# An antibody Fv against a MoaF-like protein

The starting design is an antibody Fv, with heavy (HC) and light (LC) chains, sitting across strands and loops of a MoaF-like domain-containing protein from Comamonas.

Target: MHYTGALLGREAVIQFPESTAQVRYSVRGDLHWCVTDKNGNVTQGNERLSYLQLSDTLHFLNWIEKTGFTVSQVIDTENGTVKAFWSYADEFSERGHRASMFVDGTFHFV

Starting design: VH: EVQLVQSGAEVKKPGSSVKVSCKASGGSAIVFLTSWVRQAPGQGLEWMGGIIPSSGTANYAQKFQGRVTITADESTSTAYMELSSLRSEDTAVYYCARWQYIGRRLQISWGQGTLVTVSS VL: NFMLTQPHSVSESPGKTVTISCTRSSGSFGSNGAYWYQQRPGSAPTTVIYRNSLRQSGVPDRFSGSIDSSSNSASLTISGLKTEDEADYYCQSLDVSLKAWVFGGGTKLTVL

Folding the sequences together gives this model.
Amino acid sequence: MHYTGALLGREAVIQFPESTAQVRYSVRGDLHWCVTDKNGNVTQGNERLSYLQLSDTLHFLNWIEKTGFTVSQVIDTENGTVKAFWSYADEFSERGHRASMFVDGTFHFV
Amino acid sequence: EVQLVQSGAEVKKPGSSVKVSCKASGGSAIVFLTSWVRQAPGQGLEWMGGIIPSSGTANYAQKFQGRVTITADESTSTAYMELSSLRSEDTAVYYCARWQYIGRRLQISWGQGTLVTVSS
Amino acid sequence: NFMLTQPHSVSESPGKTVTISCTRSSGSFGSNGAYWYQQRPGSAPTTVIYRNSLRQSGVPDRFSGSIDSSSNSASLTISGLKTEDEADYYCQSLDVSLKAWVFGGGTKLTVL
Repeated sequence: MHYTGALLGREAVIQFPESTAQVRYSVRGDLHWCVTDKNGNVTQGNERLSYLQLSDTLHFLNWIEKTGFTVSQVIDTENGTVKAFWSYADEFSERGHRASMFVDGTFHFV
Repeated sequence: EVQLVQSGAEVKKPGSSVKVSCKASGGSAIVFLTSWVRQAPGQGLEWMGGIIPSSGTANYAQKFQGRVTITADESTSTAYMELSSLRSEDTAVYYCARWQYIGRRLQISWGQGTLVTVSS
Repeated sequence: NFMLTQPHSVSESPGKTVTISCTRSSGSFGSNGAYWYQQRPGSAPTTVIYRNSLRQSGVPDRFSGSIDSSSNSASLTISGLKTEDEADYYCQSLDVSLKAWVFGGGTKLTVL
């Protein structure tokens, strides 16, 4: 498992359709995130990254949040895009009581 | 905060139907369940049924199967519960509860309640 | 099909700790989760604990939830009791086979 890549030590903003995430990637491979939704509700957390840099411009980040909310995302720093796969608990799902969605966003360094 | 606003109190005759609405404002895009719960005077909470908005799949408590219909309109963020063949035992406050993710945390929010009185 | 059993009432003095139990008659809480709601007199319920032990946003950390697998019970623990905690408390769990939620009968907490 690799925790190294060009995002470490940087800060960024990721814009999703329903929210804005301010993110900081520590040099130790931790993620600090702060999400504001369209109604001004703010949540934040600290996560241990599973991070693999795929190319000069493509970054694959993965983490499991304390609540079990799980994120896999690819960031393209050249085109300023994020593609994320979110998995979360859903008691009615026939797929191990999990549901998921893809979310597209934009990315820019601060 | 997400706020759930339910339709106003209703007085109904036995044998009729009632349809209660529950509209969310300020919510997130990830809503995975809306439940309906009732409370008769002096009694506890009773689950009636729920709907998964993304699939439109509804599940009902066996006690209400055949009398209750739960639907959702994603475009207006509104869920509905219709209870038919009303009788005096159906006099209760009806609550909606919405299960949604807000900023990666589950929030289970409750409406203010709708009093339905069934009397002749 | 299962039942959730709660004590009818509990009481304790301000500043003390109280635990409200919820025993599930069959099937485990583990994969189904335990949920806790507070209802003050004349008010709609509010959510305290979801999925065994997670506090809903805005709930003070003096509220906690736990599961005891050996007794197949869930517990809501309230430390540092305040008079404002006087309310009815309901547990809830999922019947996975019926895809149906079940409430316990509720517990009236009195803070004396």

All structures and binding effects here come from computation, not measurement. Numbering is sequential along each chain, and residues without HC or LC belong to the target.

HC Ile30 and HC Tyr101 lie against a largely aromatic patch around Tyr88, while HC Arg104 pairs with Glu65. Both chains gather around a target loop carrying Glu91 and Phe92.

## Tryptophan in place of HC Arg105, serine in place of LC Lys99

HC Arg105, in CDR-H3, grazes Gln44 and Thr67. LC Lys99, in CDR-L3, rests on Phe92 and forms a salt bridge with Glu94. Is this mutant predicted to bind more strongly?

Result: No, it is predicted to bind about as well, and neither change is kept. Neither new residue holds a steady contact. The pose shifts, and HC Trp99 takes over from LC Trp101 against Phe92, perhaps offsetting the lost salt bridge.

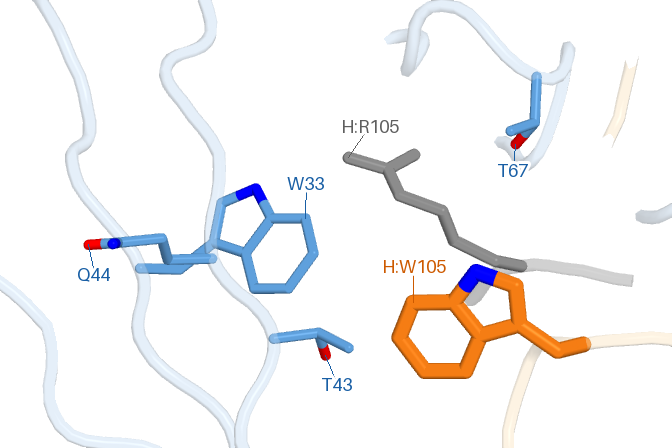
Tryptophan (orange) in place of HC Arg105 (gray), with target Trp33, Thr43, Gln44 and Thr67 in blue. The close-ups each come from a single predicted structure, whose polar contacts are dashed; only those that persist from model to model count as bonds in the text.

## Serine in place of HC Ile102

This CDR-H3 isoleucine only brushes Asp37 and Thr43. Would serine be a gain or a loss for predicted binding?

Result: Neither one, so the start remains the running best. Serine hydrogen-bonds to Asp37, and HC Arg105 settles against Thr43. The new bond may only repay the cost of displacing water.

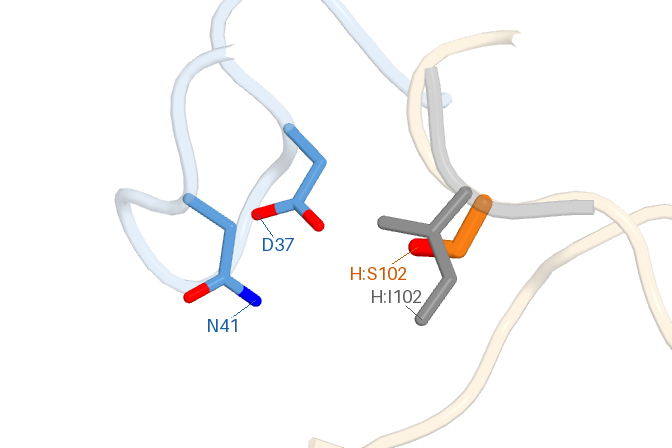
Serine in place of HC Ile102, with target Asp37 and Asn41.

## Tryptophan in place of both HC Tyr101 and LC Lys99

HC Tyr101, in CDR-H3, lies against Phe69 and Tyr88 and hydrogen-bonds to the Ala89 backbone. LC Lys99 meets Phe92 and Glu94. Is this mutant a stronger or weaker binder than the running best?

Result: Weaker, by prediction, and it is dropped. No reliable pose emerges, so contacts cannot explain the loss or assign it to either change.

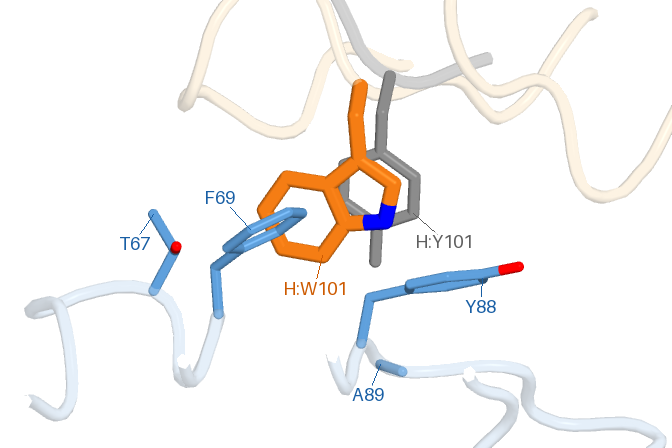
Tryptophan in place of HC Tyr101, with target Phe69, Tyr88 and Ala89.

## Valine in place of HC Gly103

This CDR-H3 glycine makes only glancing contact with Trp33 and Thr43. What does valine do to the interaction?

Result: It greatly tightens the predicted interaction, and this mutant becomes the running best. Valine nestles against Asp37, Asn41 and Thr43, with a backbone hydrogen bond to Thr43. HC Arg105 gains packing against Thr43 and Thr67, while HC Arg104 loses its packing against Glu65. A compact, branched side chain probably fills empty space and steadies a loop that glycine leaves flexible.

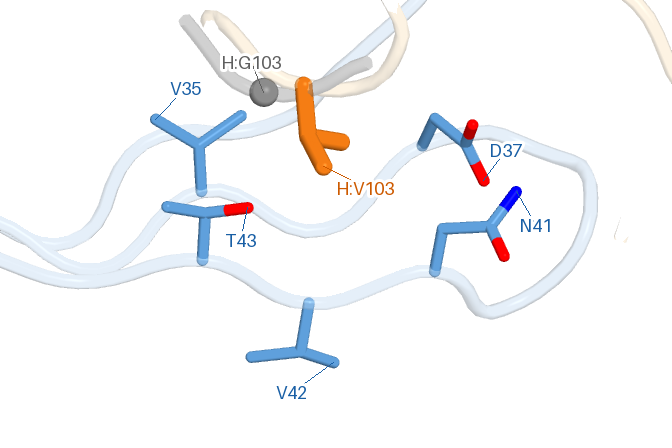
Valine in place of HC Gly103, with target Asp37, Asn41 and Thr43.

## Leucine in place of HC Phe32, phenylalanine in place of LC Leu54

HC Phe32, in CDR-H1, leans on Asp90. LC Leu54, in CDR-L2, has no lasting target contact. Is this mutant predicted to bind more strongly?

Result: Yes, predicted binding is far stronger, and both changes carry forward. Leucine still meets Asp90 and the new phenylalanine reaches Thr67, although LC Lys99 stops packing against Phe92. The ring may bury more surface, or leucine may fit better beside Asp90; their contributions cannot be separated.

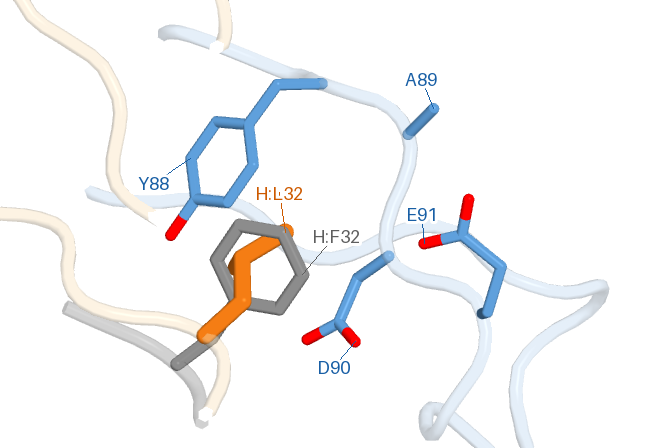
Leucine in place of HC Phe32, with target Tyr88, Ala89, Asp90 and Glu91.

## Glycine in place of HC Ala29

In the running best, this CDR-H1 alanine has no stable contact with the target. Would glycine be a gain or a loss?

Result: Neither one in computed binding, and alanine stays. Glycine also leaves the target alone, suggesting that the methyl group matters little.

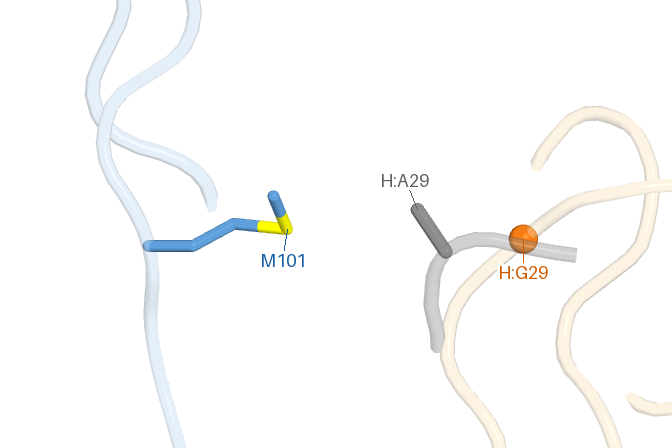
Glycine in place of HC Ala29, with target Met101.

## Arginine in place of HC Ile30, glycine in place of HC Val103

HC Ile30, in CDR-H1, touches Tyr88 and Met101. HC Val103 now meets Val35 as well as Asp37, Asn41 and Thr43. Is this mutant stronger or weaker than the running best?

Result: It is predicted to be weaker and is set aside. Arginine keeps both of isoleucine's partners, but glycine gives up valine's and merely skims Phe69. Neighbouring CDR-H3 residues lose contacts too, though HC Arg104 regains packing against Glu65. This points toward the missing valine, without clearing the arginine change.

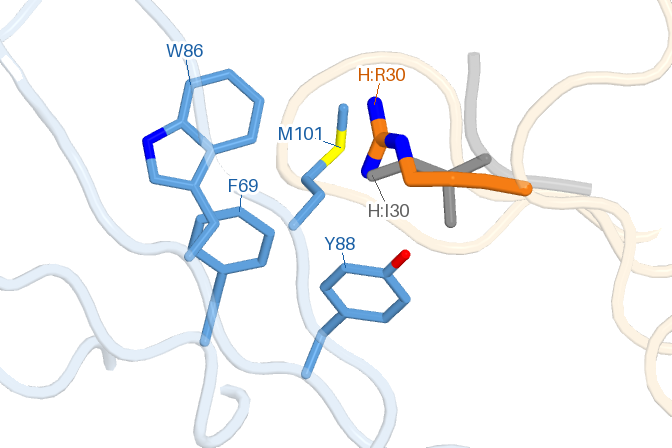
Arginine in place of HC Ile30, with target Trp86, Tyr88 and Met101.

## Serine in place of HC Val103

Valine covers Val35, Asp37, Asn41 and Thr43. What does a small, polar serine do to the interaction?

Result: It loosens the modelled interaction, so valine stays. Serine retains only Val35 and loses the backbone hydrogen bond to Thr43, while HC Arg105 picks up Trp33. Serine probably lacks the bulk to seat the loop.

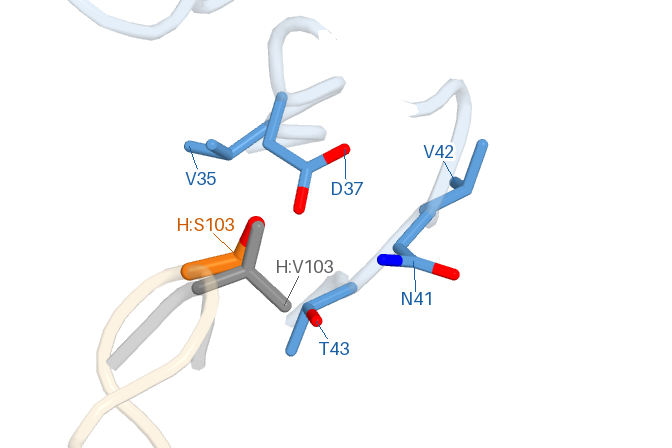
Serine in place of HC Val103, with target Val35, Asp37 and Thr43.

## Glycine in place of HC Val103

Here the same valine, with its packing and its bond to Thr43, is the only residue changed. Is the glycine mutant a stronger binder?

Result: No, it is predicted to be weaker and is not kept. Glycine scarcely reaches Thr43. Removing valine is thus enough for a loss even with HC Ile30 intact.

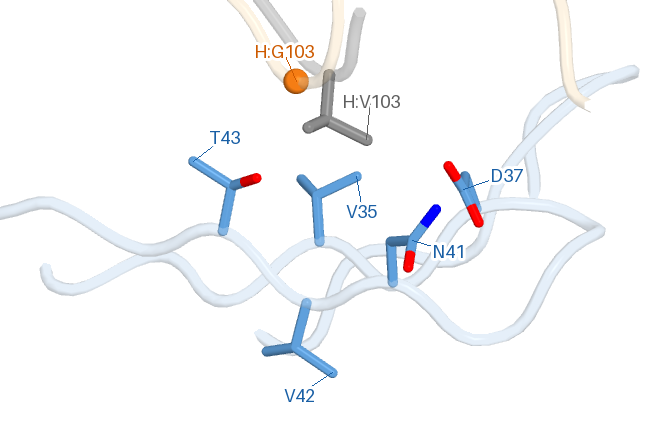
Glycine in place of HC Val103, with target Val35, Asn41 and Thr43.

## Leucine in place of LC Trp101

This CDR-L3 tryptophan presses against Phe92. Would leucine be a gain or a loss for binding?

Result: A predicted gain, and the mutant becomes the running best. Leucine itself makes no steady target contact, but HC Leu32 and HC Trp99 now close in on Phe92. Removing the bulky ring may give the heavy chain room to fit around it.

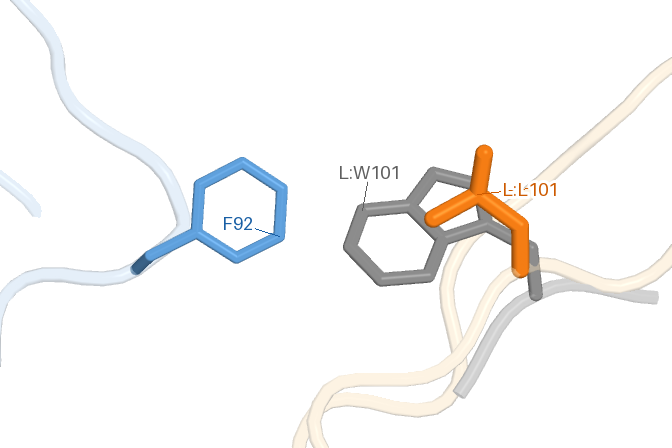
Leucine in place of LC Trp101, with target Phe92.

## Alanine in place of LC Arg51

This CDR-L2 arginine lies against Ala89, hydrogen-bonds to its backbone and forms a salt bridge with Glu91. Is the alanine mutant stronger or weaker than the running best?

Result: Weaker in predicted binding, so arginine stays. Alanine falls short of the target, LC Tyr35 loses its hydrogen bond to Glu91, and HC Leu32 and HC Trp99 leave Phe92. LC Asn32 engages Glu91 instead, but a neutral partner apparently cannot replace arginine's charge and reach.

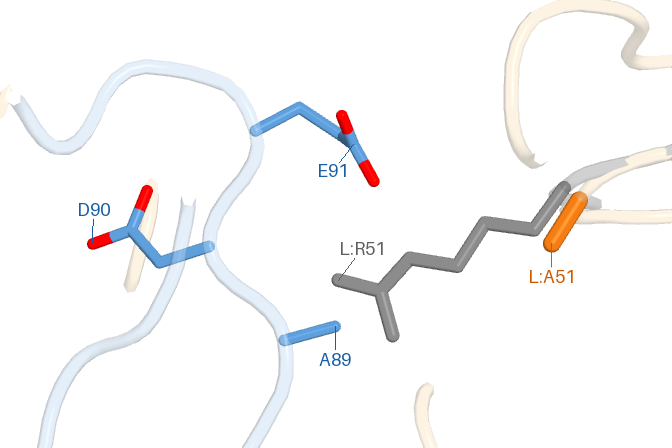
Alanine in place of LC Arg51, with target Ala89, Asp90 and Glu91.

## Tyrosine in place of HC Gly27, asparagine in place of HC Val103

HC Gly27, in CDR-H1, just grazes Asn39, and HC Val103 sits against Asp37, Asn41 and Thr43. What do these changes do to the interaction?

Result: They loosen the predicted interaction and are dropped. Tyrosine reaches Asp37, while asparagine touches Val35, Asp37 and Thr43 and hydrogen-bonds to Thr43 and the Asn41 backbone. However, HC Gly26 loses its backbone bond to Asn39, and HC Ile102 leaves Asn41. Disturbing CDR-H1 or burying a polar amide could each be responsible.

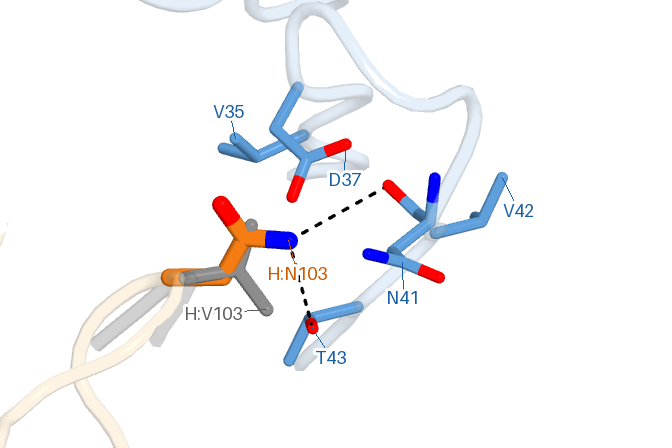
Asparagine in place of HC Val103, with target Asp37, Asn41 and Thr43.

## Tryptophan in place of HC Ile30, leucine in place of HC Val103

HC Ile30 rests on Tyr88 and Met101, and HC Val103 on Asp37, Asn41 and Thr43. Do larger hydrophobic side chains make a stronger binder?

Result: No, the mutant is predicted to be weaker, and the running best stands. Tryptophan keeps Met101 but trades Tyr88 for Phe69 and Trp86. Leucine adds Val42 but lacks the backbone bond to Thr43, and HC Ile102 leaves Asn41. Extra bulk at either site may displace the loops.

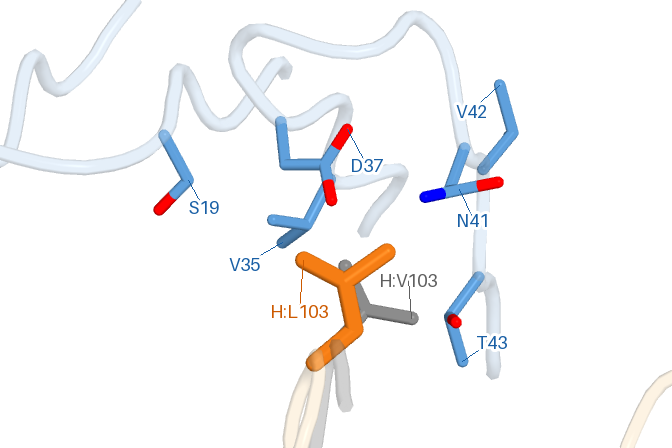
Leucine in place of HC Val103, with target Asp37, Asn41, Val42 and Thr43.

## Proline in place of HC Leu32, leucine in place of LC Phe54

HC Leu32 contacts Asp90 and Phe92, and LC Phe54 contacts Thr67. Would this pair be a gain or a loss?

Result: A large predicted loss, and neither change is kept. Proline only skims Asp90, leucine has no hold on Thr67, and HC Trp99 leaves Phe92. Proline may distort CDR-H1, but the missing ring could matter too.

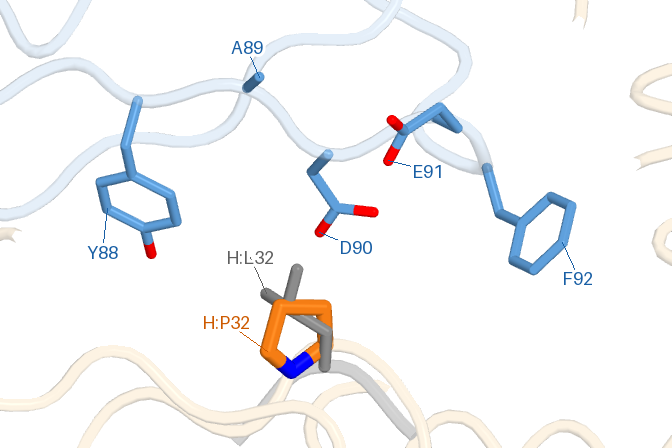
Proline in place of HC Leu32, with target Asp90, Glu91 and Phe92.

## What the predictions favor

The best design overall carries valine in place of HC Gly103, leucine in place of HC Phe32, phenylalanine in place of LC Leu54 and leucine in place of LC Trp101. It is predicted to bind far better than the start, with a confidently modelled interface.

Final design: VH: EVQLVQSGAEVKKPGSSVKVSCKASGGSAIVLLTSWVRQAPGQGLEWMGGIIPSSGTANYAQKFQGRVTITADESTSTAYMELSSLRSEDTAVYYCARWQYIVRRLQISWGQGTLVTVSS VL: NFMLTQPHSVSESPGKTVTISCTRSSGSFGSNGAYWYQQRPGSAPTTVIYRNSFRQSGVPDRFSGSIDSSSNSASLTISGLKTEDEADYYCQSLDVSLKALVFGGGTKLTVL

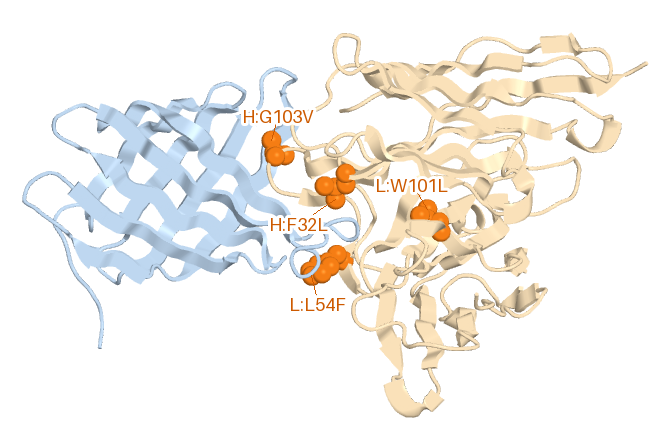
The final complex, with the target pale blue, the binder pale orange and side chains that differ from the start as orange spheres.

Beside Asp37, Asn41 and Thr43, the predictions favor compact, branched valine at HC 103. Glycine and serine do worse, as do asparagine and leucine, though those two appear only alongside other changes. Near Ala89 and Glu91, they favor a long, positive arginine at LC 51.

Around Phe92, the favored arrangement is hydrophobic packing from HC Leu32, HC Leu33, HC Ile52, HC Trp99 and LC Leu94, with leucine rather than tryptophan at LC 101. HC Leu32 and LC Phe54 are supported as a pair. HC Ile30 and HC Tyr101 cover the aromatic patch, while HC Arg104 and HC Arg105 balance the charge of Glu65.

The predictions argue against removing the valine or the arginine at LC 51 and, less directly, against proline at HC 32 or tryptophan at HC 30 or HC 101. They favor side chains that let their neighbours fit over those that simply add contacts.